# Shaping a nanobody against a Single Cache domain protein

The target is a Single Cache domain-containing protein from Noviherbaspirillum denitrificans.

Target sequence: MSRLSSVFIGVAVLCSAQSALAETERESEVKQLVKKAAAHIKTNGLDKACKDFSSTDTGFLKGELYVFVQDVNIKVLCHPTNARLVGKELLDLKDADGKAFNHEMAELAKSKGSGWITYRWPNPVTQQIGTKTTYIERVGDMIVGSGIYK

Starting nanobody, numbered sequentially along the chain: QVQLVESGGGLVQAGGSLRLSCAASGRNFIVARSAWFRQAPGKEREFVAAVISVKKPKYADSVKGRFTISRDNAKNTVFLQMNSLKPEDTAVYYCAAIGLVEVDGSYRLKDYWGQGTQVTVSS

The two are predicted to dock like this:
């Protein structure tokens, strides 16, 4: 067994720790954005909030971060990167890998009211399909979500 | 099935302009991202422009300020306005789209490519 095995273990640990700290900060930013968006809907109503979520000067649309809103049956109410999704019922939607992730999203909202879901979705920064990790929070009959791309 | 059809290519003198169009055919296709790529002879296909949101199009550095991507969502059509064309812009231009297509009663996220349209810029 060569000395290379020891070197690989050491390098892997350092890279993993740096990645975990960066991902924790990004995940915290996503959760705070969703909580801010949920409060914004409660205060200002959905119509005003959806307009603000689509605008770059309101603090809800930044780089790969954006806020979407669906009802608890996965009817799309707000989508800043694709307005054509609004009004669509996407419960059975399968991502690029065939995952019916909106079933998981609806169940999470019903059972826990919030949590994380991972699926394949277009990244507005890279303009390619990426692996998105989305935090959702239930607000009455709505699900508010945002995510980051791995 | 979804089909992307490019048009508007052709021969133009350096400094001229062309406008490419890409129409998506097929019912129940909801476009999420529209893009243009190009491939010159002997080179790899390269990114030109893309839009997911009308507020933040992305461009390759080589075309910034000269090319403009836009989308007509009502007609399911994307455009590439190419101004100040250079001989280096000579390539086959491909339309690409990521979107939702209805398969067996549910939507699936997929990507699609057109057949390409030739753009030739003479000196």
């Amino acid at each position: 067994m060569s000395r290379l095995s020891s070197v690989f273990i050491g390098v892997a640990v350092l890279c993993s720790a740096q990645s975990a700290l960066a991902e924790t900060e990004r995940e915290s930013e996503v959760k705070q954005l969703v909580k801010k968006a949920a409060a914004h809907i409660k205060t200002n109503g959905l119509d005003k909030a959806c307009k603000d979520f689509s605008s770059t000067d309101t603090g809800f649309l930044k780089g790969e971060l954006y806020v979407f809103v669906q009802d608890v049956n996965i009817k799309v109410l707000c989508h800043p990167t694709n307005a054509r999704l609004v009004g669509k019922e996407l419960l059975d939607l399968k991502d690029a890998d065939g995952k019916a992730f909106n079933h998981e999203m609806a169940e999470l909202a019903k059972s826990k009211g919030s949590g994380w879901i991972t699926y394949r979705w277009p990244n507005p920064v890279t303009q390619q399909i990426g692996t998105k990790t989305t935090y959702i929070e239930r607000v009455g009959d709505m699900i508010v979500g945002s995510g980051i791309y791995k | 099935q979804v089909q992307l059809v490019e048009s508007g290519g052709g021969l133009v003198q350096a400094g001229g302009s062309l406008r490419l169009s890409c129409a998506a055919s097929g019912r129940n296709f909801i476009v999420a991202r529209s893009a243009w790529f190009r491939q010159a002879p002997g080179k790899e296909r390269e990114f030109v422009a893309a839009v997911i949101s009308v507020k933040k199009p992305k461009y390759a550095d080589s075309v910034k300020g000269r090319f403009t991507i836009s989308r007509d969502n009502a007609k399911n059509t994307v455009f590439l306005q190419m101004n100040s064309l250079k001989p280096e812009d000579t390539a086959v231009y491909y339309c690409a789209a990521i979107g939702l297509v209805e398969v067996d009663g549910s939507y699936r996220l997929k990507d699609y490519w057109g057949q390409g349209t030739q753009v030739t810029v003479s000196s």

Everything said here about structures and binding comes from computational prediction, not from measurement.

## The end of CDR3 and the patch around target L85

The first mutation, D111→E in the nanobody's CDR3, gave a better predicted binder. Neither side chain made steady contact with the target, so the contacts do not explain why a slightly longer acid helped. This became the working design.

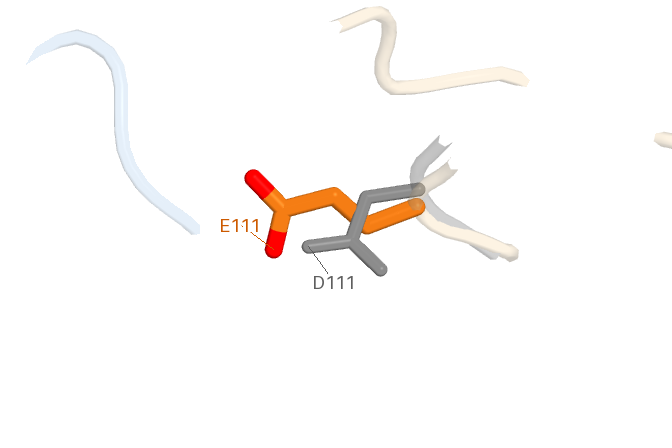
D111→E, with no target residue near enough to draw; close-ups show the old side chain in gray, the new one in orange and target residues in blue. Here and below, any dashes link polar atoms that lie close in one sampled model; the text counts only contacts that most of the models share.

With A32→L/V54→P/L100→I, the nanobody was predicted to bind more tightly, and all three mutations were carried forward. In CDR1, A32 had only grazed target N82 and P122, whereas leucine rested against N82, L85 and W121, plausibly covering hydrophobic surface that alanine could not reach. In CDR2, P54 gave up valine's faint touch on target P80. In CDR3, I100 kept target L85 and L93 but let go of L90.

Elsewhere, binder Y107 gained contact with target L93, and binder V31 lost a backbone hydrogen bond to N82. This design alone could not show which mutation was responsible for the gain.

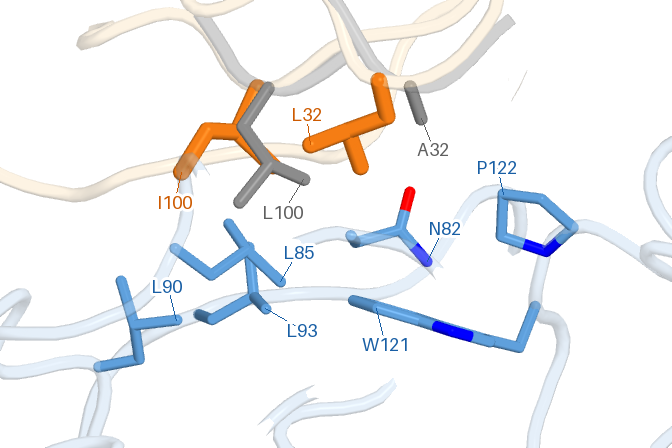
L100→I and A32→L beside target N82, L85, L90, L93, W121 and P122.

## CDR3 along target L90 to D95

L109→V made a poorer predicted binder, so the leucine stayed. L109 had formed a backbone-to-backbone hydrogen bond with target K94 while its side chain lay against D95, W121, P122 and I129. Valine kept the bond and the first two neighbors, but lost P122 and I129. Being a carbon shorter, it probably could not span this largely hydrophobic site, and new CDR2 contacts with target T81 and G63 did not make up the difference.

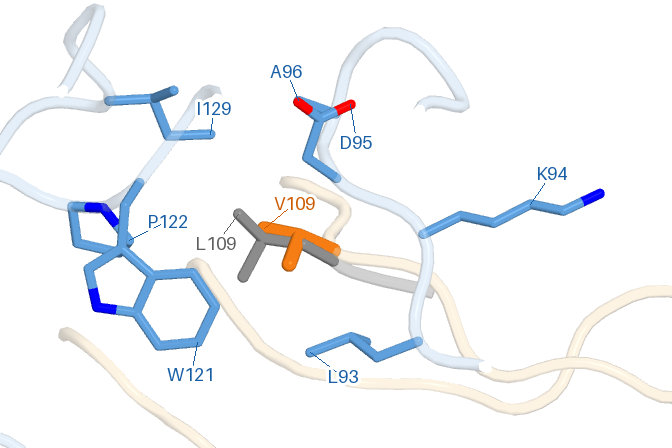
L109→V among target K94, D95, W121, P122 and I129.

Y107→I left predicted binding about the same and was not adopted. Like tyrosine, isoleucine lay against target L90 and L93 and bonded to K94 backbone to backbone, and it also touched D92. The aromatic ring therefore seemed dispensable.

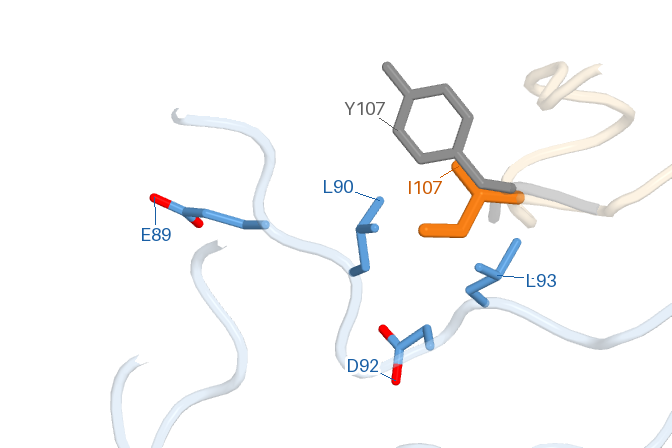
Y107→I next to target E89, L90, D92 and L93.

The combination V31→H/K58→V/L109→Y was predicted to bind far more weakly and was discarded. The nanobody could not be placed reliably on the target, leaving no new contacts to interpret. In the working design, V31 had brushed target R84, while K58 in CDR2 had hydrogen-bonded to the backbone of V125 and leaned on Q127. Valine cannot make that side-chain bond, and tyrosine may have been too bulky for the L109 site, but either explanation is conjecture.

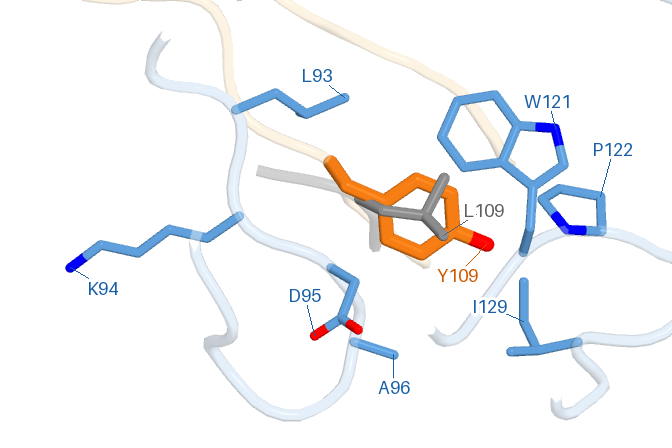
L109→Y with target K94, D95, W121, P122 and I129.

A far poorer predicted binder came from K58→A/I98→G/L109→G, again without a trustworthy bound position, and it was dropped. Besides trimming K58 and L109, it removed the CDR3 side chain of I98, which had rested on target Q128 and I129. Glycine offers almost no surface to bury and makes a loop more flexible, so both effects may have contributed.

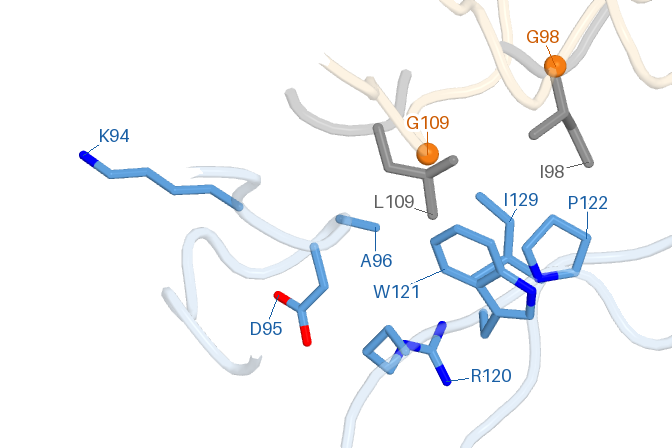
L109→G and I98→G, laid onto the earlier design's pose, near target D95, W121, P122 and I129.

After S106→N, predicted binding was essentially unchanged, and the working design kept its serine. S106 had only skimmed target D92, and asparagine found no lasting partner. Binder R108 also no longer sat close to the similarly charged target K94, with no evident benefit.

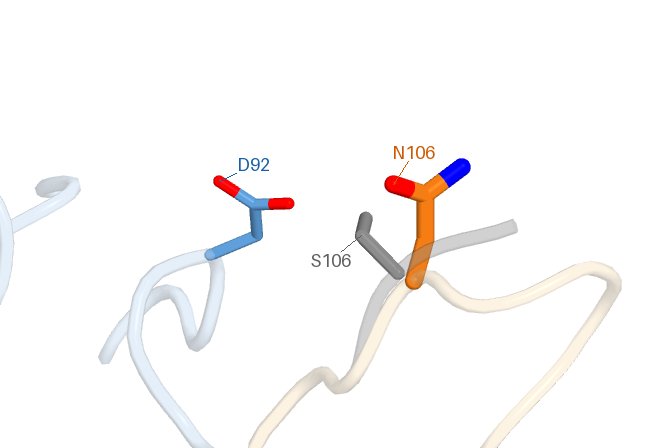
S106→N near target D92.

## CDR1 and the neighboring loops

The design carrying L32→Q/A50→L/K55→G was predicted to bind more weakly and was set aside. Q32 hydrogen-bonded to target N82 and the backbone of T81, and touched P122, but it gave up leucine's contacts with L85 and W121. In CDR2, L50 met target Q127 as alanine had, and position 55 had no steady contact before or after. Binder I52 also lost target T81.

Polar groups must shed water to form hydrogen bonds at an interface, so the new bonds may have been a poor trade for hydrophobic contact. The other two mutations could also have played a part.

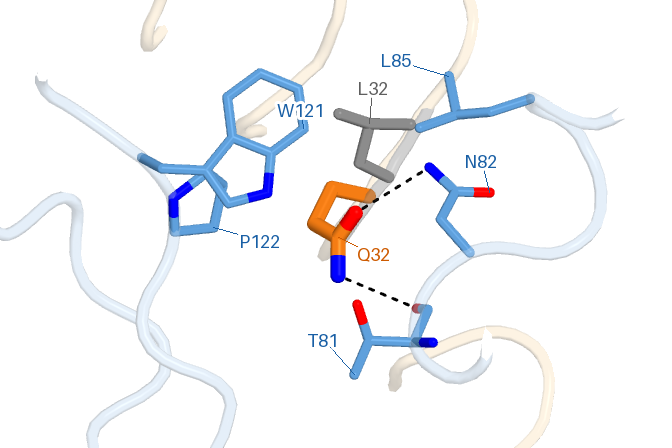
L32→Q amid target T81, N82, L85, W121 and P122.

V31→Q was neither a better nor a poorer predicted binder, and it was not kept. Both side chains only brushed target R84, yet the nanobody shifted. Binder I30 left R84 and L32 left N82 and L85, while R33 gained a hydrogen bond to target Q127 and framework F37 met Q127 and Q128. The gains may have offset the losses.

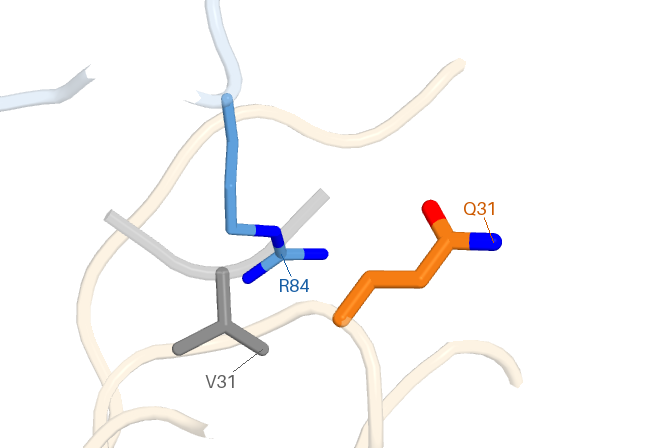
V31→Q beside target R84.

For K58→R/S106→T/L109→K, the prediction was much weaker binding, and the working design stood. No dependable complex emerged. The first two mutations were chemically mild, whereas the third put a positive charge where leucine had met target W121, P122 and I129. That makes K109 a natural suspect, although it was never tried alone.

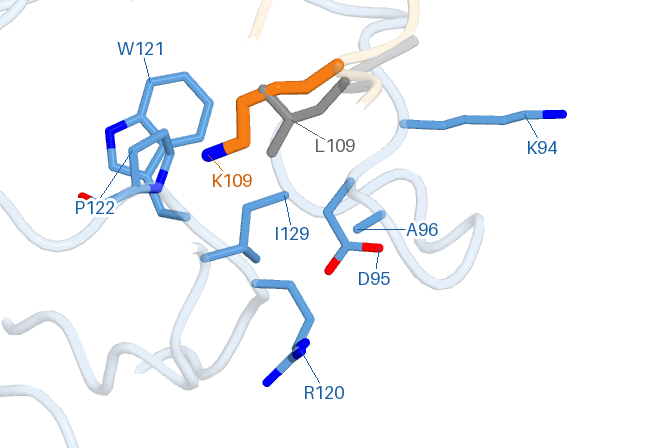
L109→K, laid onto the earlier design's pose, with target K94, D95, W121, P122 and I129.

I30→Q/S53→R/L109→Y yielded a much poorer predicted binder and went no further. I30 had rested on target R84 and K88, but glutamine just grazed R84. S53 had lightly touched T81, while arginine made a backbone hydrogen bond to R84 and brought two positive charges together. Y109 contacted target A96, P122 and I129, but lost D95, W121 and the backbone bond to K94.

The whole nanobody shifted, taking L32 off target N82 and L85. Charge repulsion and an oversized residue at 109 are both plausible causes.

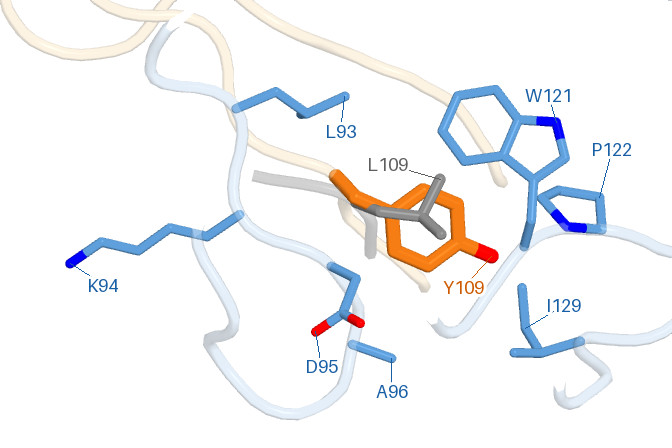
L109→Y against target K94, D95, A96, W121, P122 and I129.

Predicted binding held roughly steady with I100→V, which was not carried forward. The smaller side chain kept target L85 and lost L93, suggesting that this CDR3 position did not need its full reach.

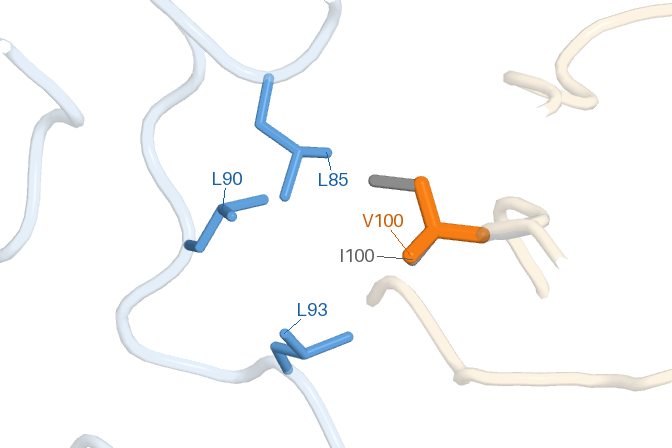
I100→V near target L85, L90 and L93.

The reversion L32→A was predicted to bind far more weakly, so leucine remained. Where L32 had sat against target N82, L85 and W121, alanine made only glancing contact with T81, N82 and P122. This mutation isolated position 32 and showed how heavily the working design relied on the leucine, most likely for filling the space beside L85 and W121.

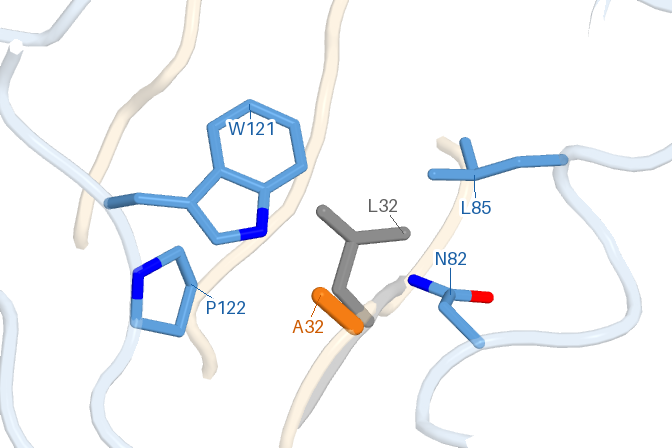
L32→A with target N82, L85, W121 and P122.

## Around target Q127

I52→E/Y107→D/R108→Y came out about level in predicted binding and was not taken up. In CDR2, I52 had contacted target T81, P124 and Q127, whereas glutamate just skimmed T81 and N82. D107 lost L90 and L93 but preserved the backbone bond to K94. Y108 lay against K94, replacing an arginine whose charge could repel it, and binder K58 gained a hydrogen bond to the backbone of target P124. Better electrostatics may have balanced the lost hydrophobic contact.

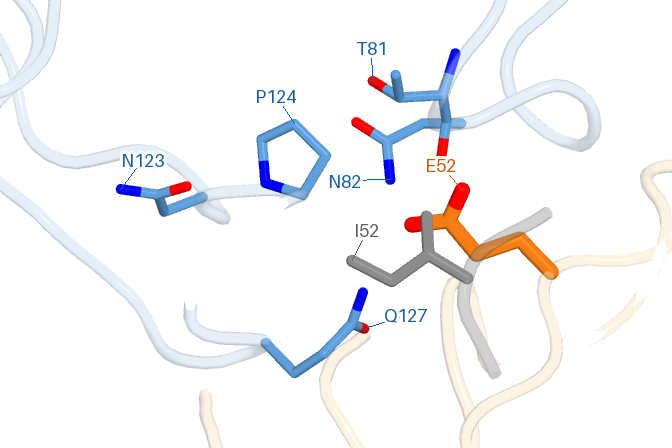
I52→E near target T81, N82, P124 and Q127.

I52→L produced a better predicted binder and joined the working design. Leucine retained target T81 and P124, and exchanged isoleucine's close contact with Q127 for a backbone hydrogen bond. Framework N73 also came to rest on target R84. Leucine branches farther from the backbone than isoleucine, which may have let the loop settle more comfortably.

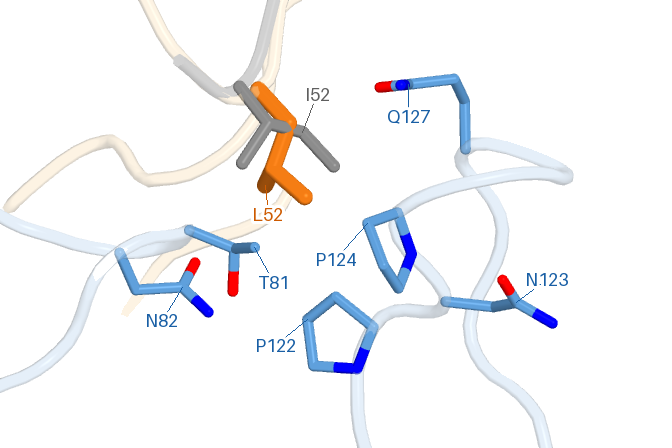
I52→L among target T81, N82, P122, P124 and Q127.

With R33→S/I98→N/R108→V, the design was predicted to bind much more weakly, and the mutations were left behind. In CDR1, R33 had lain along target Q127 and hydrogen-bonded to its backbone, but serine only brushed Q127 and P122. N98 kept I129 and traded Q128 for P122, placing a polar group against hydrophobic neighbors. V108 made faint contact with L93 and K94.

Binder K58 also lost Q127, and N73 lost R84. A looser hold around target Q127 and Q128 is a likely explanation, though no single mutation can be blamed.

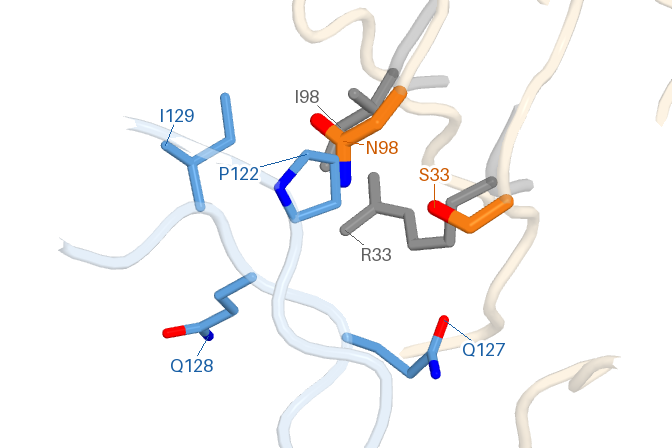
I98→N and R33→S beside target P122, Q127, Q128 and I129.

## What this target wants

The best design overall carried A32→L/I52→L/V54→P/L100→I/D111→E. It was a far better predicted binder than the starting nanobody, with a confidently modelled interface.

Final sequence: QVQLVESGGGLVQAGGSLRLSCAASGRNFIVLRSAWFRQAPGKEREFVAAVLSPKKPKYADSVKGRFTISRDNAKNTVFLQMNSLKPEDTAVYYCAAIGIVEVDGSYRLKEYWGQGTQVTVSS

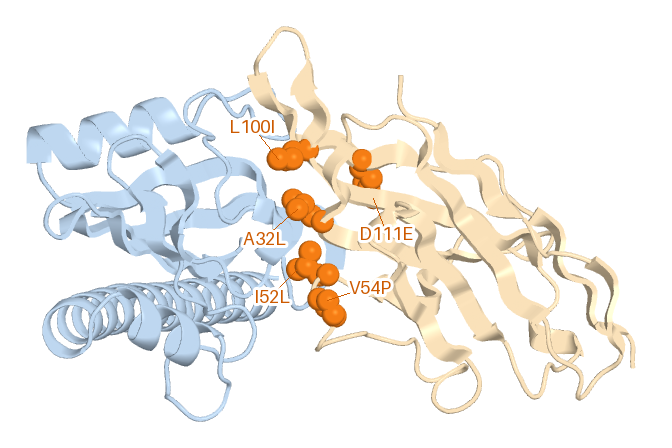
The final complex, with the target in pale blue, the binder in pale orange and side chains that differ from the start as orange spheres.

The predictions favor well-fitted aliphatic side chains at three binder positions: leucine at 32 against target N82 and L85, leucine at 52 against T81 and P124, and leucine at 109 against W121, P122 and I129. They also favor keeping the backbone bonds from binder 107 and 109 to target K94.

Binder R33 and K58 supply long, hydrogen-bonding side chains at target Q127, while I98 covers Q128 and I129 and I30 rests on R84 and K88. These look worth keeping, although they were only changed in combinations. Positions 31, 100, 106 and 107 tolerated the single mutations tried, and glutamate was preferred at 111 for no visible reason.

Above all, the predictions argue against shrinking L32 or L109. With less certainty, they discourage a polar residue at 32 or 98, a bulky or charged one at 109, and added positive charge beside target R84.